Biochemist: An isoleucine stands out on one helix of the target, a greasy side chain flanked by a lysine and an aspartate. The protein is large ribosomal subunit protein uL29c from Geodia barretti, or possibly one domain of it, and the binder is a 90-residue helical miniprotein.

Target: MHITEVRELDNVELYRELSQQERALMNLRFQKTTRQLTNTNALRDTRRTIARIHTVLKERQIVRDLGLDESSS

Starting binder: SKEERKKELIKEFVRAMTDAQDVIAIADPDGKHAEAYGQIDDLMKSRKFAEAISALEEVGAVADLSDDEREDFDDHVERAKELLAEIEAV

Predicted starting complex, target first:
């Protein structure tokens, strides 16, 4: 999931997506350990998506704490 | 207005700083940098941006980054420094 797509989601959606991605990461780690994983890029892509979600959530929290966040319309 | 420009620059600065932290988090997930990230974030929340950059550089210096990851990290740090200079010029 590209960073631009991540930034389109609100925080509720991001926490939901994070939970889904963490579950997917566990499944991919299991598939790698049991040598069932055929798409090695999937593991890397999942880890990157998780990190990007955390990055956007952190960015939003810092902006809010600085008082720079605008109200939703 | 100058105030709105400054706000946008600060948002871009925060983005650059968190993007740099993201490079470390992806590359060195077991490096136990969480306390350092918290300190950097607190410095930004207190508007101590120059100190936040210095703390980020310290974490980057000890992080286990490949040459490509080091370049990405350094690019984000340089972006943050450029943005801070613009913020101060407003």
């Amino acid at each position: 999931m590209h960073i631009t797509e991540v930034r389109e989601l609100d925080n509720v959606e991001l926490y939901r997506e994070l939970s889904q991605q963490e579950r997917a990461l566990m499944n991919l780690r299991f598939q790698k350990t049991t040598r069932q994983l055929t798409n090695t890029n999937a593991l890397r892509d999942t880890r990157r998506t998780i990190a990007r979600i955390h990055t956007v959530l952190k960015e939003r929290q810092i902006v809010r704490d600085l008082g720079l966040d605008e109200s939703s319309s | 207005s100058k105030e709105e420009r400054k706000k946008e620059l600060i948002k871009e600065f925060v983005r650059a700083m968190t993007d740099a932290q993201d490079v470390i988090a992806i590359a060195d997930p077991d490096g136990k940098h969480a306390e350092a990230y918290g300190q950097i974030d607190d410095l930004m929340k207190s508007r101590k941006f120059a100190e936040a950059i210095s703390a980020l550089e310290e974490v980057g210096a000890v992080a286990d980054l490949s040459d490509d990851e080091r370049e990405d990290f350094d690019d984000h740090v340089e972006r943050a420094k450029e943005l801070l200079a613009e913020i101060e010029a407003v």

Structural biologist: The structures and binding outcomes are all predictions, with no measured affinities behind them. Every swap is in the binder, and each mutant is compared with the working design, the best so far.

Biochemist: Binder K11 touches target V63 and L68, D22 meets A51 and T55, I26 rests on R48 and A51, and binder R47 holds L66. Is K11L+D22E+I26W+R47K predicted to harm or help the complex?

Structural biologist: Harm it. No reliable pose emerges, so the contacts cannot tell us which swap is responsible.

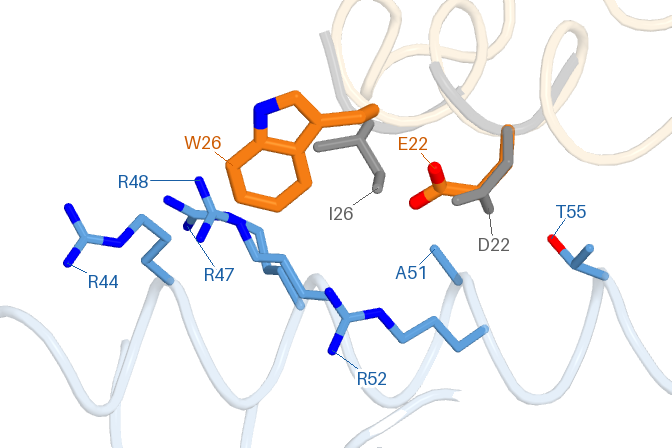
D22E and I26W, laid onto the earlier pose near target R48, A51, R52 and T55, with old side chains gray, new ones orange and target residues blue. Throughout, dashed lines are the polar contacts of just the one model drawn; the text goes by what most predictions agree on, which may be fewer bonds.

Biochemist: Binder I10 touches target L68, V14 sits on E59 and I62, and Q21 and D22 hydrogen-bond to K58 and T55 respectively. What happens to predicted binding with I10R+V14L+Q21H+D22E?

Structural biologist: It deteriorates. The pose shifts: R10 keeps target L68, L14 meets I62 and V63, H21 moves to T55, and E22 reaches I3 and forms a salt bridge with R52. That bridge may not repay the lost hydrogen bonds.

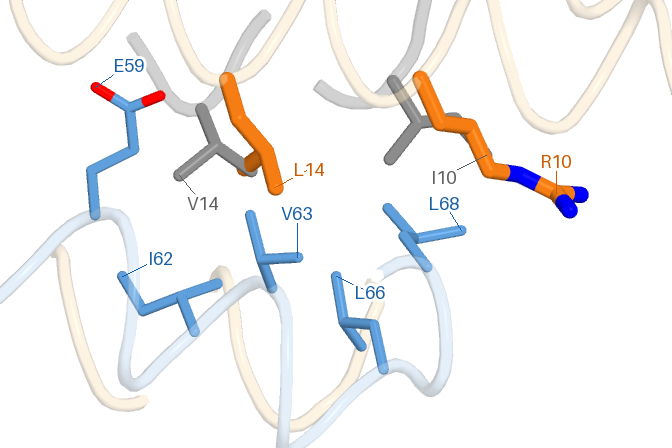
V14L and I10R beside target E59, I62, V63 and L68.

Biochemist: Binder I26 lies against target R48 and A51, while V59 has no steady contact. Is I26E+V59L a worse binder in the model?

Structural biologist: No, it is better, and becomes the working design. E26 still leans on target R48 and forms salt bridges with both R48 and R52, while binder P29 gains target R47. An acid plausibly suits this arginine cluster, though L59, still off the interface, could contribute.

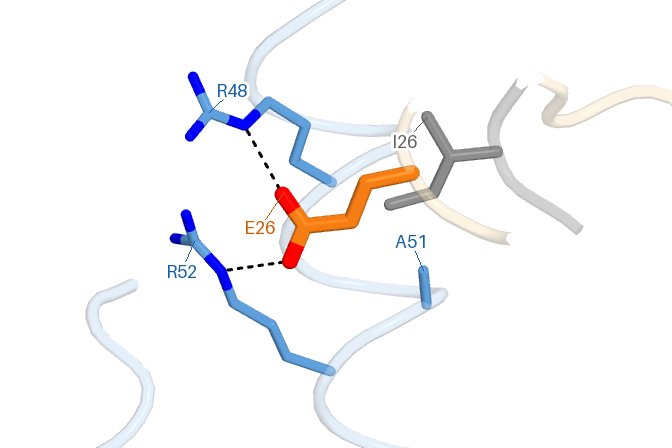
I26E beside target R48, A51 and R52.

Biochemist: Besides E26 at those arginines, binder K7 touches target L68, and D41 and K45 flank I62, pairing with K58 and D65. Should K7M+E26K+D41E+K45Y hurt or help?

Structural biologist: It is predicted to hurt badly, with no dependable pose. Lysine facing arginines probably brings repulsion, and tyrosine cannot replace a salt bridge.

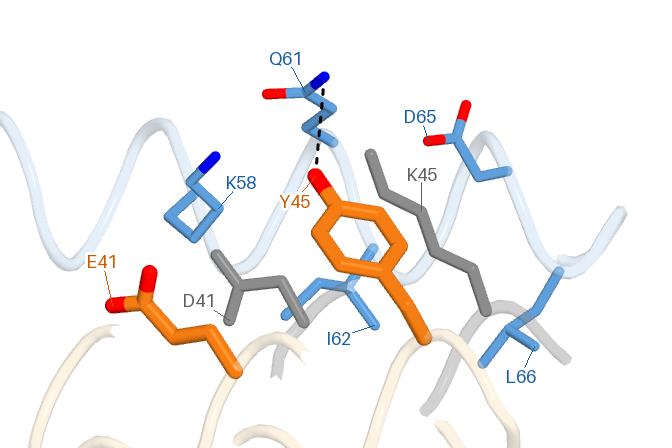
K45Y and D41E near target K58, I62 and D65.

Biochemist: Binder D19 pairs with target R7, K45 with D65, and binder R47 hydrogen-bonds to the L66 backbone. How does binding respond to D19N+K45Y+R47W?

Structural biologist: It probably falls sharply, and the model cannot place the binder confidently. Removing two charge pairs at once is a plausible cause.

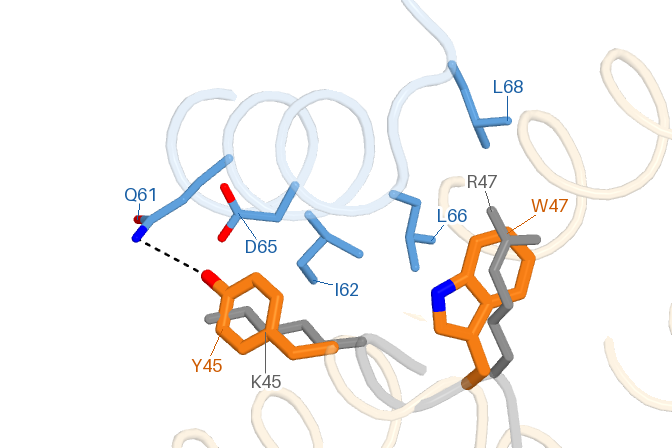
K45Y and R47W near target I62, D65 and L66.

Biochemist: Binder D22 hydrogen-bonds to target T55, while A36, F49 and D72 have no steady contacts. Is D22L+A36R+F49E+D72Q expected to bind less well?

Structural biologist: No, it is predicted to bind better, and all four swaps carry forward. L22 nestles among target I3, A51, R52 and T55, while the other three stay off the interface. Burying leucine there seems to outweigh losing the T55 hydrogen bond, binder T18's contact with K58 and binder R47's bond to L66.

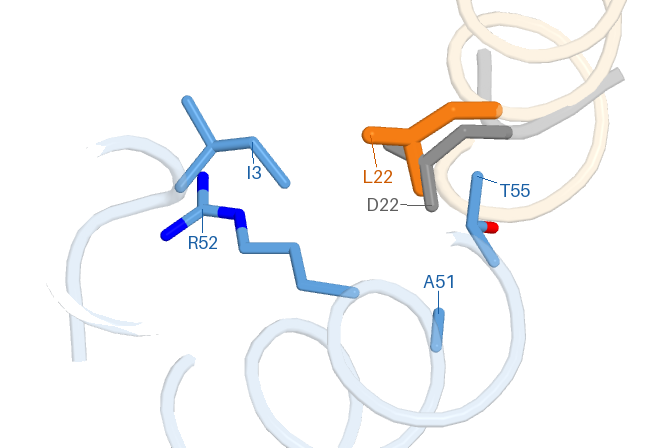
D22L among target I3, A51, R52 and T55.

Biochemist: Binder E8 makes no steady contact, I10 touches target L68, V14 covers E59, I62 and V63, and E26 meets R48 and R52. Is E8Q+I10T+V14Y+E26D harmful or helpful?

Structural biologist: Very harmful, by prediction. T10 keeps target L68 and D26 still pairs with R52, but Y14 reaches toward L66 and L68. Binder R15 loses target E59 and L22 loses A51, so the ring may disturb the fit, despite a new bridge from binder D30 to target R47.

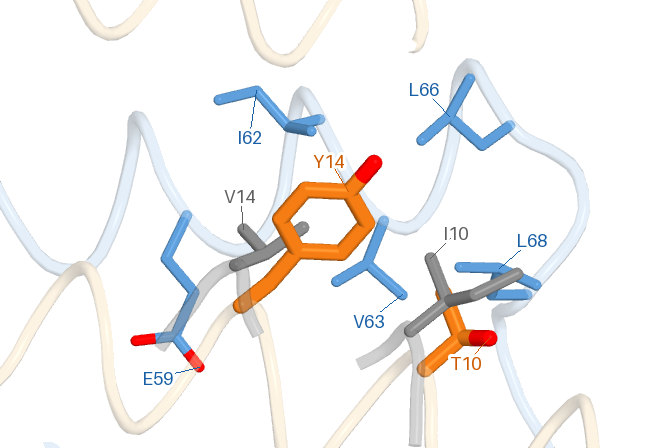
V14Y and I10T beside target E59, I62, V63, L66 and L68.

Biochemist: Binder R15 pairs with target E59, though close to the like-charged R7, and D41 pairs with K58. What does R15M+D41N do to binding?

Structural biologist: It probably weakens. M15 still touches target E59 and N41 touches I62, but both salt bridges vanish, as does binder Q21's hydrogen bond to K58. Relieving the repulsion from R7 apparently cannot compensate.

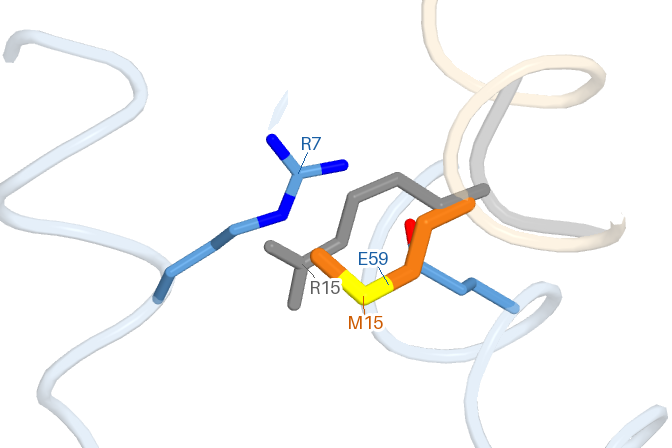
R15M beside target R7 and E59.

Biochemist: Binder R15 and T18 both contact target E59, and E26 bridges to R52. Does R15Q+T18Y+E26Q come out worse?

Structural biologist: Yes, far worse in the model. The glutamines keep their neighbors but lose the charge pairing, and Y18 spreads over target T55, K58, E59 and I62. The pose shifts and binder Q21 loses its bond to K58, suggesting crowding as well.

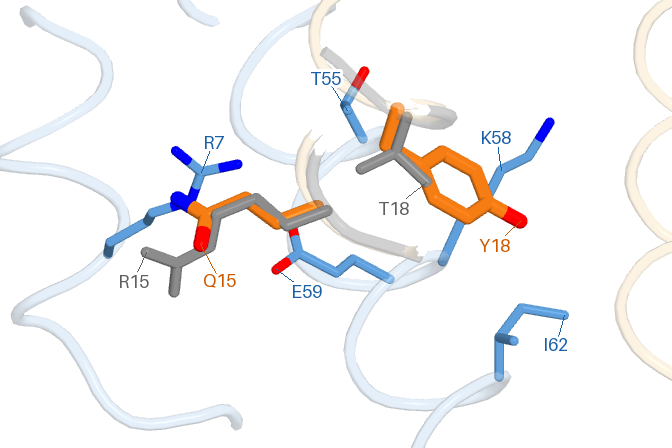
T18Y and R15Q near target R7, T55, K58, E59 and I62.

Biochemist: Binder M44 rests on target I62, while E8, E58 and A89 lack steady contacts. Does E8R+M44I+E58A+A89S harm or help?

Structural biologist: Neither; it is predicted to be roughly neutral, and the working design stays. I44 only grazes target I62 and L66, and the rest remain off the interface. Position 44 seems to allow some hydrophobic variation.

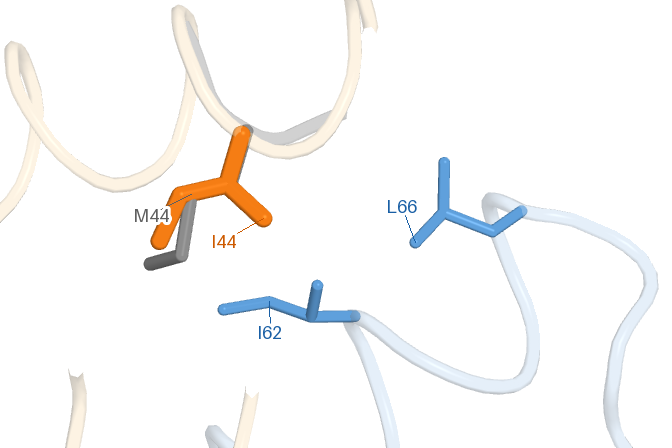
M44I beside target I62 and L66.

Biochemist: Binder L22 sits among target I3, A51, R52 and T55, and E51 has no steady partner. What becomes of binding with L22D+E51D?

Structural biologist: It probably deteriorates greatly. D22 recovers the hydrogen bond to target T55 but leaves the other three, and binder E26 stops resting on R48. Since binder D51 makes no steady contact either, this is the clearest hint that leucine's nonpolar surface matters.

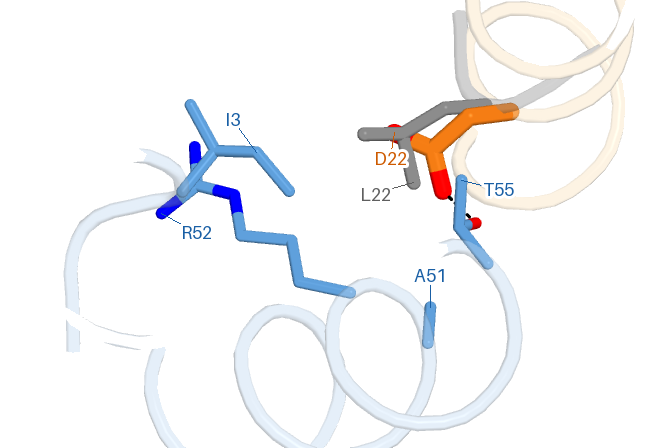
L22D among target I3, A51, R52 and T55.

Biochemist: Binder I10 touches target L68, V14 covers E59, I62 and V63, and K45 pairs with D65. Is I10T+V14A+K45L a poorer binder?

Structural biologist: Yes, much poorer by prediction. T10 keeps target L68, but A14 merely brushes I62 and V63, and binder M44 loses I62. L45 touches target I62, D65 and L66 without a salt bridge. Thinner packing and the missing charge probably both count.

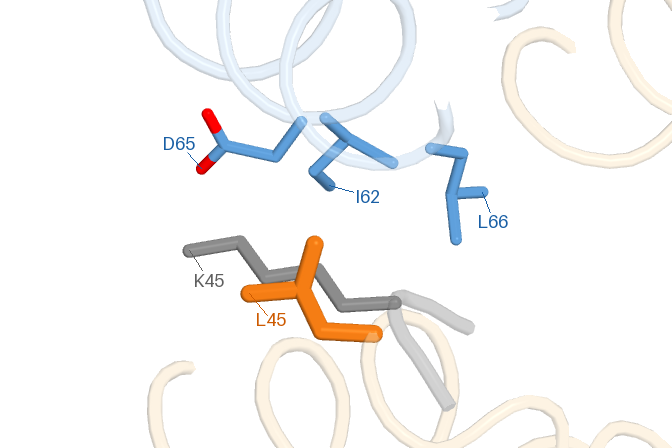
K45L beside target I62, D65 and L66.

Biochemist: Binder K7 lies on target L68, V14 on I62 and its neighbors, and D41 pairs with K58. Is K7P+V14P+D41G a help or a hindrance?

Structural biologist: A severe predicted hindrance, with no trustworthy pose. Prolines interrupt helical hydrogen bonding and glycine adds flexibility, so both contacting binder helices may suffer.

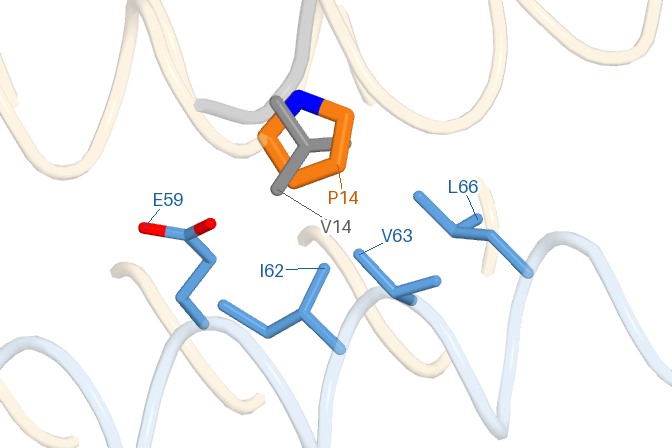
V14P near target E59, I62 and V63.

Biochemist: Binder V14 sits against target E59, I62 and V63, and L22 against I3, A51, R52 and T55. What happens to binding with V14F+L22Y?

Structural biologist: It probably drops steeply, and no convincing pose appears. Either ring, or both, may be too bulky where the helices meet.

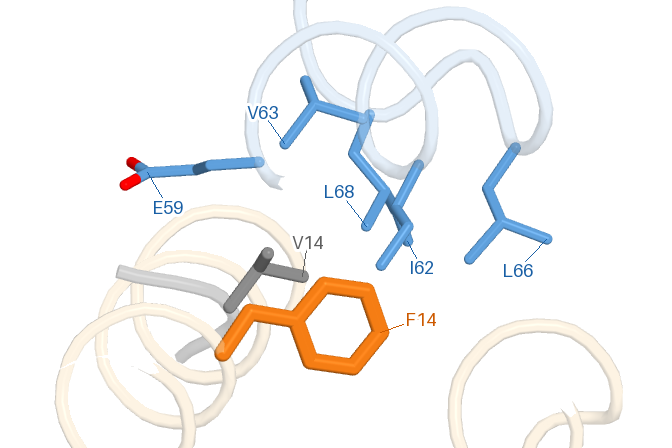
V14F near target E59, I62, V63 and L66.

Biochemist: Binder P29 grazes target R47, Y37 grazes K58, and M44 rests on I62. Is P29E+Y37L+M44L worse than the working design?

Structural biologist: No, it is predicted to be better, and takes its place. E29 forms a salt bridge with target R47, L44 keeps I62, L37 has no steady contact, and binder V14 loses E59. Another acid at the arginine cluster is the likeliest reason, though no swap is isolated.

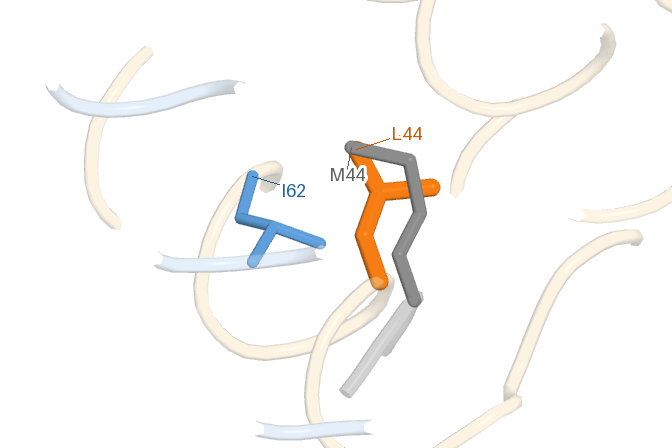
M44L beside target I62.

Biochemist: Binder K7 touches target L68, R15 touches R7 and E59, T18 hydrogen-bonds to E59, and E26 bridges R48 and R52. Is K7L+R15D+T18S+E26Y harmful or helpful?

Structural biologist: Strongly harmful in the model, which finds no settled pose. Tyrosine gives up the arginine pairing, and D15 might repel target E59.

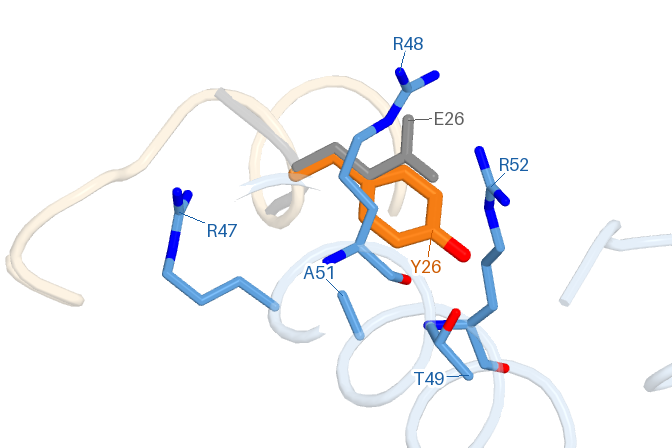
E26Y, laid onto the earlier pose near target R47, R48, A51 and R52.

Biochemist: Binder E26 pairs with target R48 and R52, while D41, L44 and K45 surround I62, the charged two pairing with K58 and D65. How does binding fare with E26W+D41A+L44F+K45N?

Structural biologist: It probably becomes far weaker, and the pose is uncertain. Stripping complementary charges from both ends of the site while adding two rings could explain that.

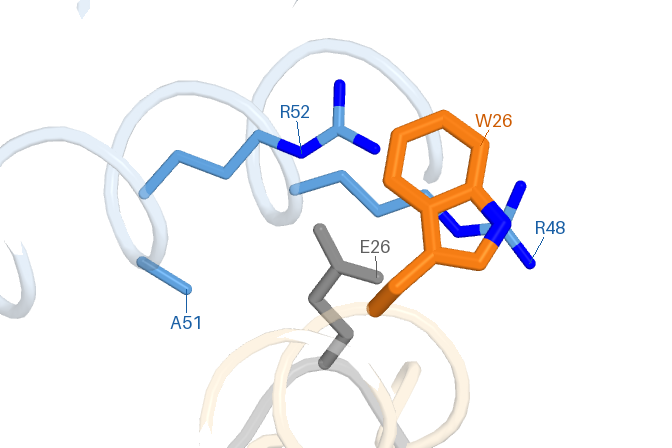
E26W near target R48, A51 and R52.

Biochemist: Which design is best overall?

Structural biologist: The one combining I26E+V59L, D22L+A36R+F49E+D72Q and P29E+Y37L+M44L. It has a confidently modelled interface and is predicted to bind far better than the start.

Final binder: SKEERKKELIKEFVRAMTDAQLVIAEADEDGKHAERLGQIDDLLKSRKEAEAISALEELGAVADLSDDEREQFDDHVERAKELLAEIEAV

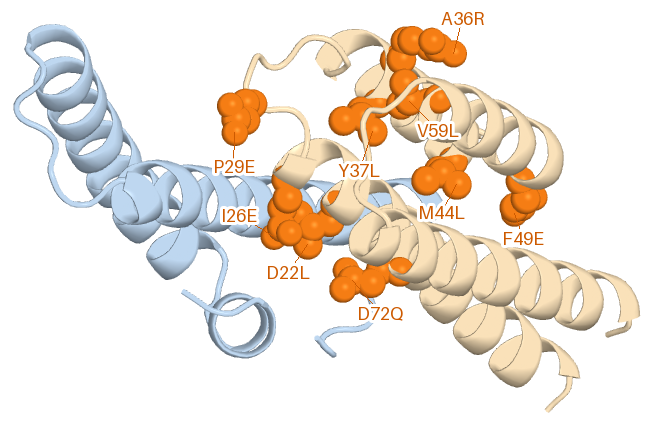
The whole final complex, target pale blue and binder pale orange, with side chains that differ from the start as orange spheres.

Biochemist: So what does this target want from a binder?

Structural biologist: The predictions favor leucine at binder position 22, against target I3, A51, R52 and T55, and glutamates at 26 and 29, facing target R48, R52 and R47. Around target I62, they favor a compact valine at binder 14 and an aliphatic side chain at 44, with binder I10 on target L68. They also favor keeping binder D19 opposite target R7, Q21 and D41 at K58, K45 at D65, and R15 and T18 by E59.

Because swaps come in groups, individual roles remain inferences. Still, the predictions argue against aromatic rings at binder 14, 18, 22 or 26, against shrinking 14 or returning an acid to 22, against proline or glycine in the contacting helices, and against neutralizing or reversing the paired charges.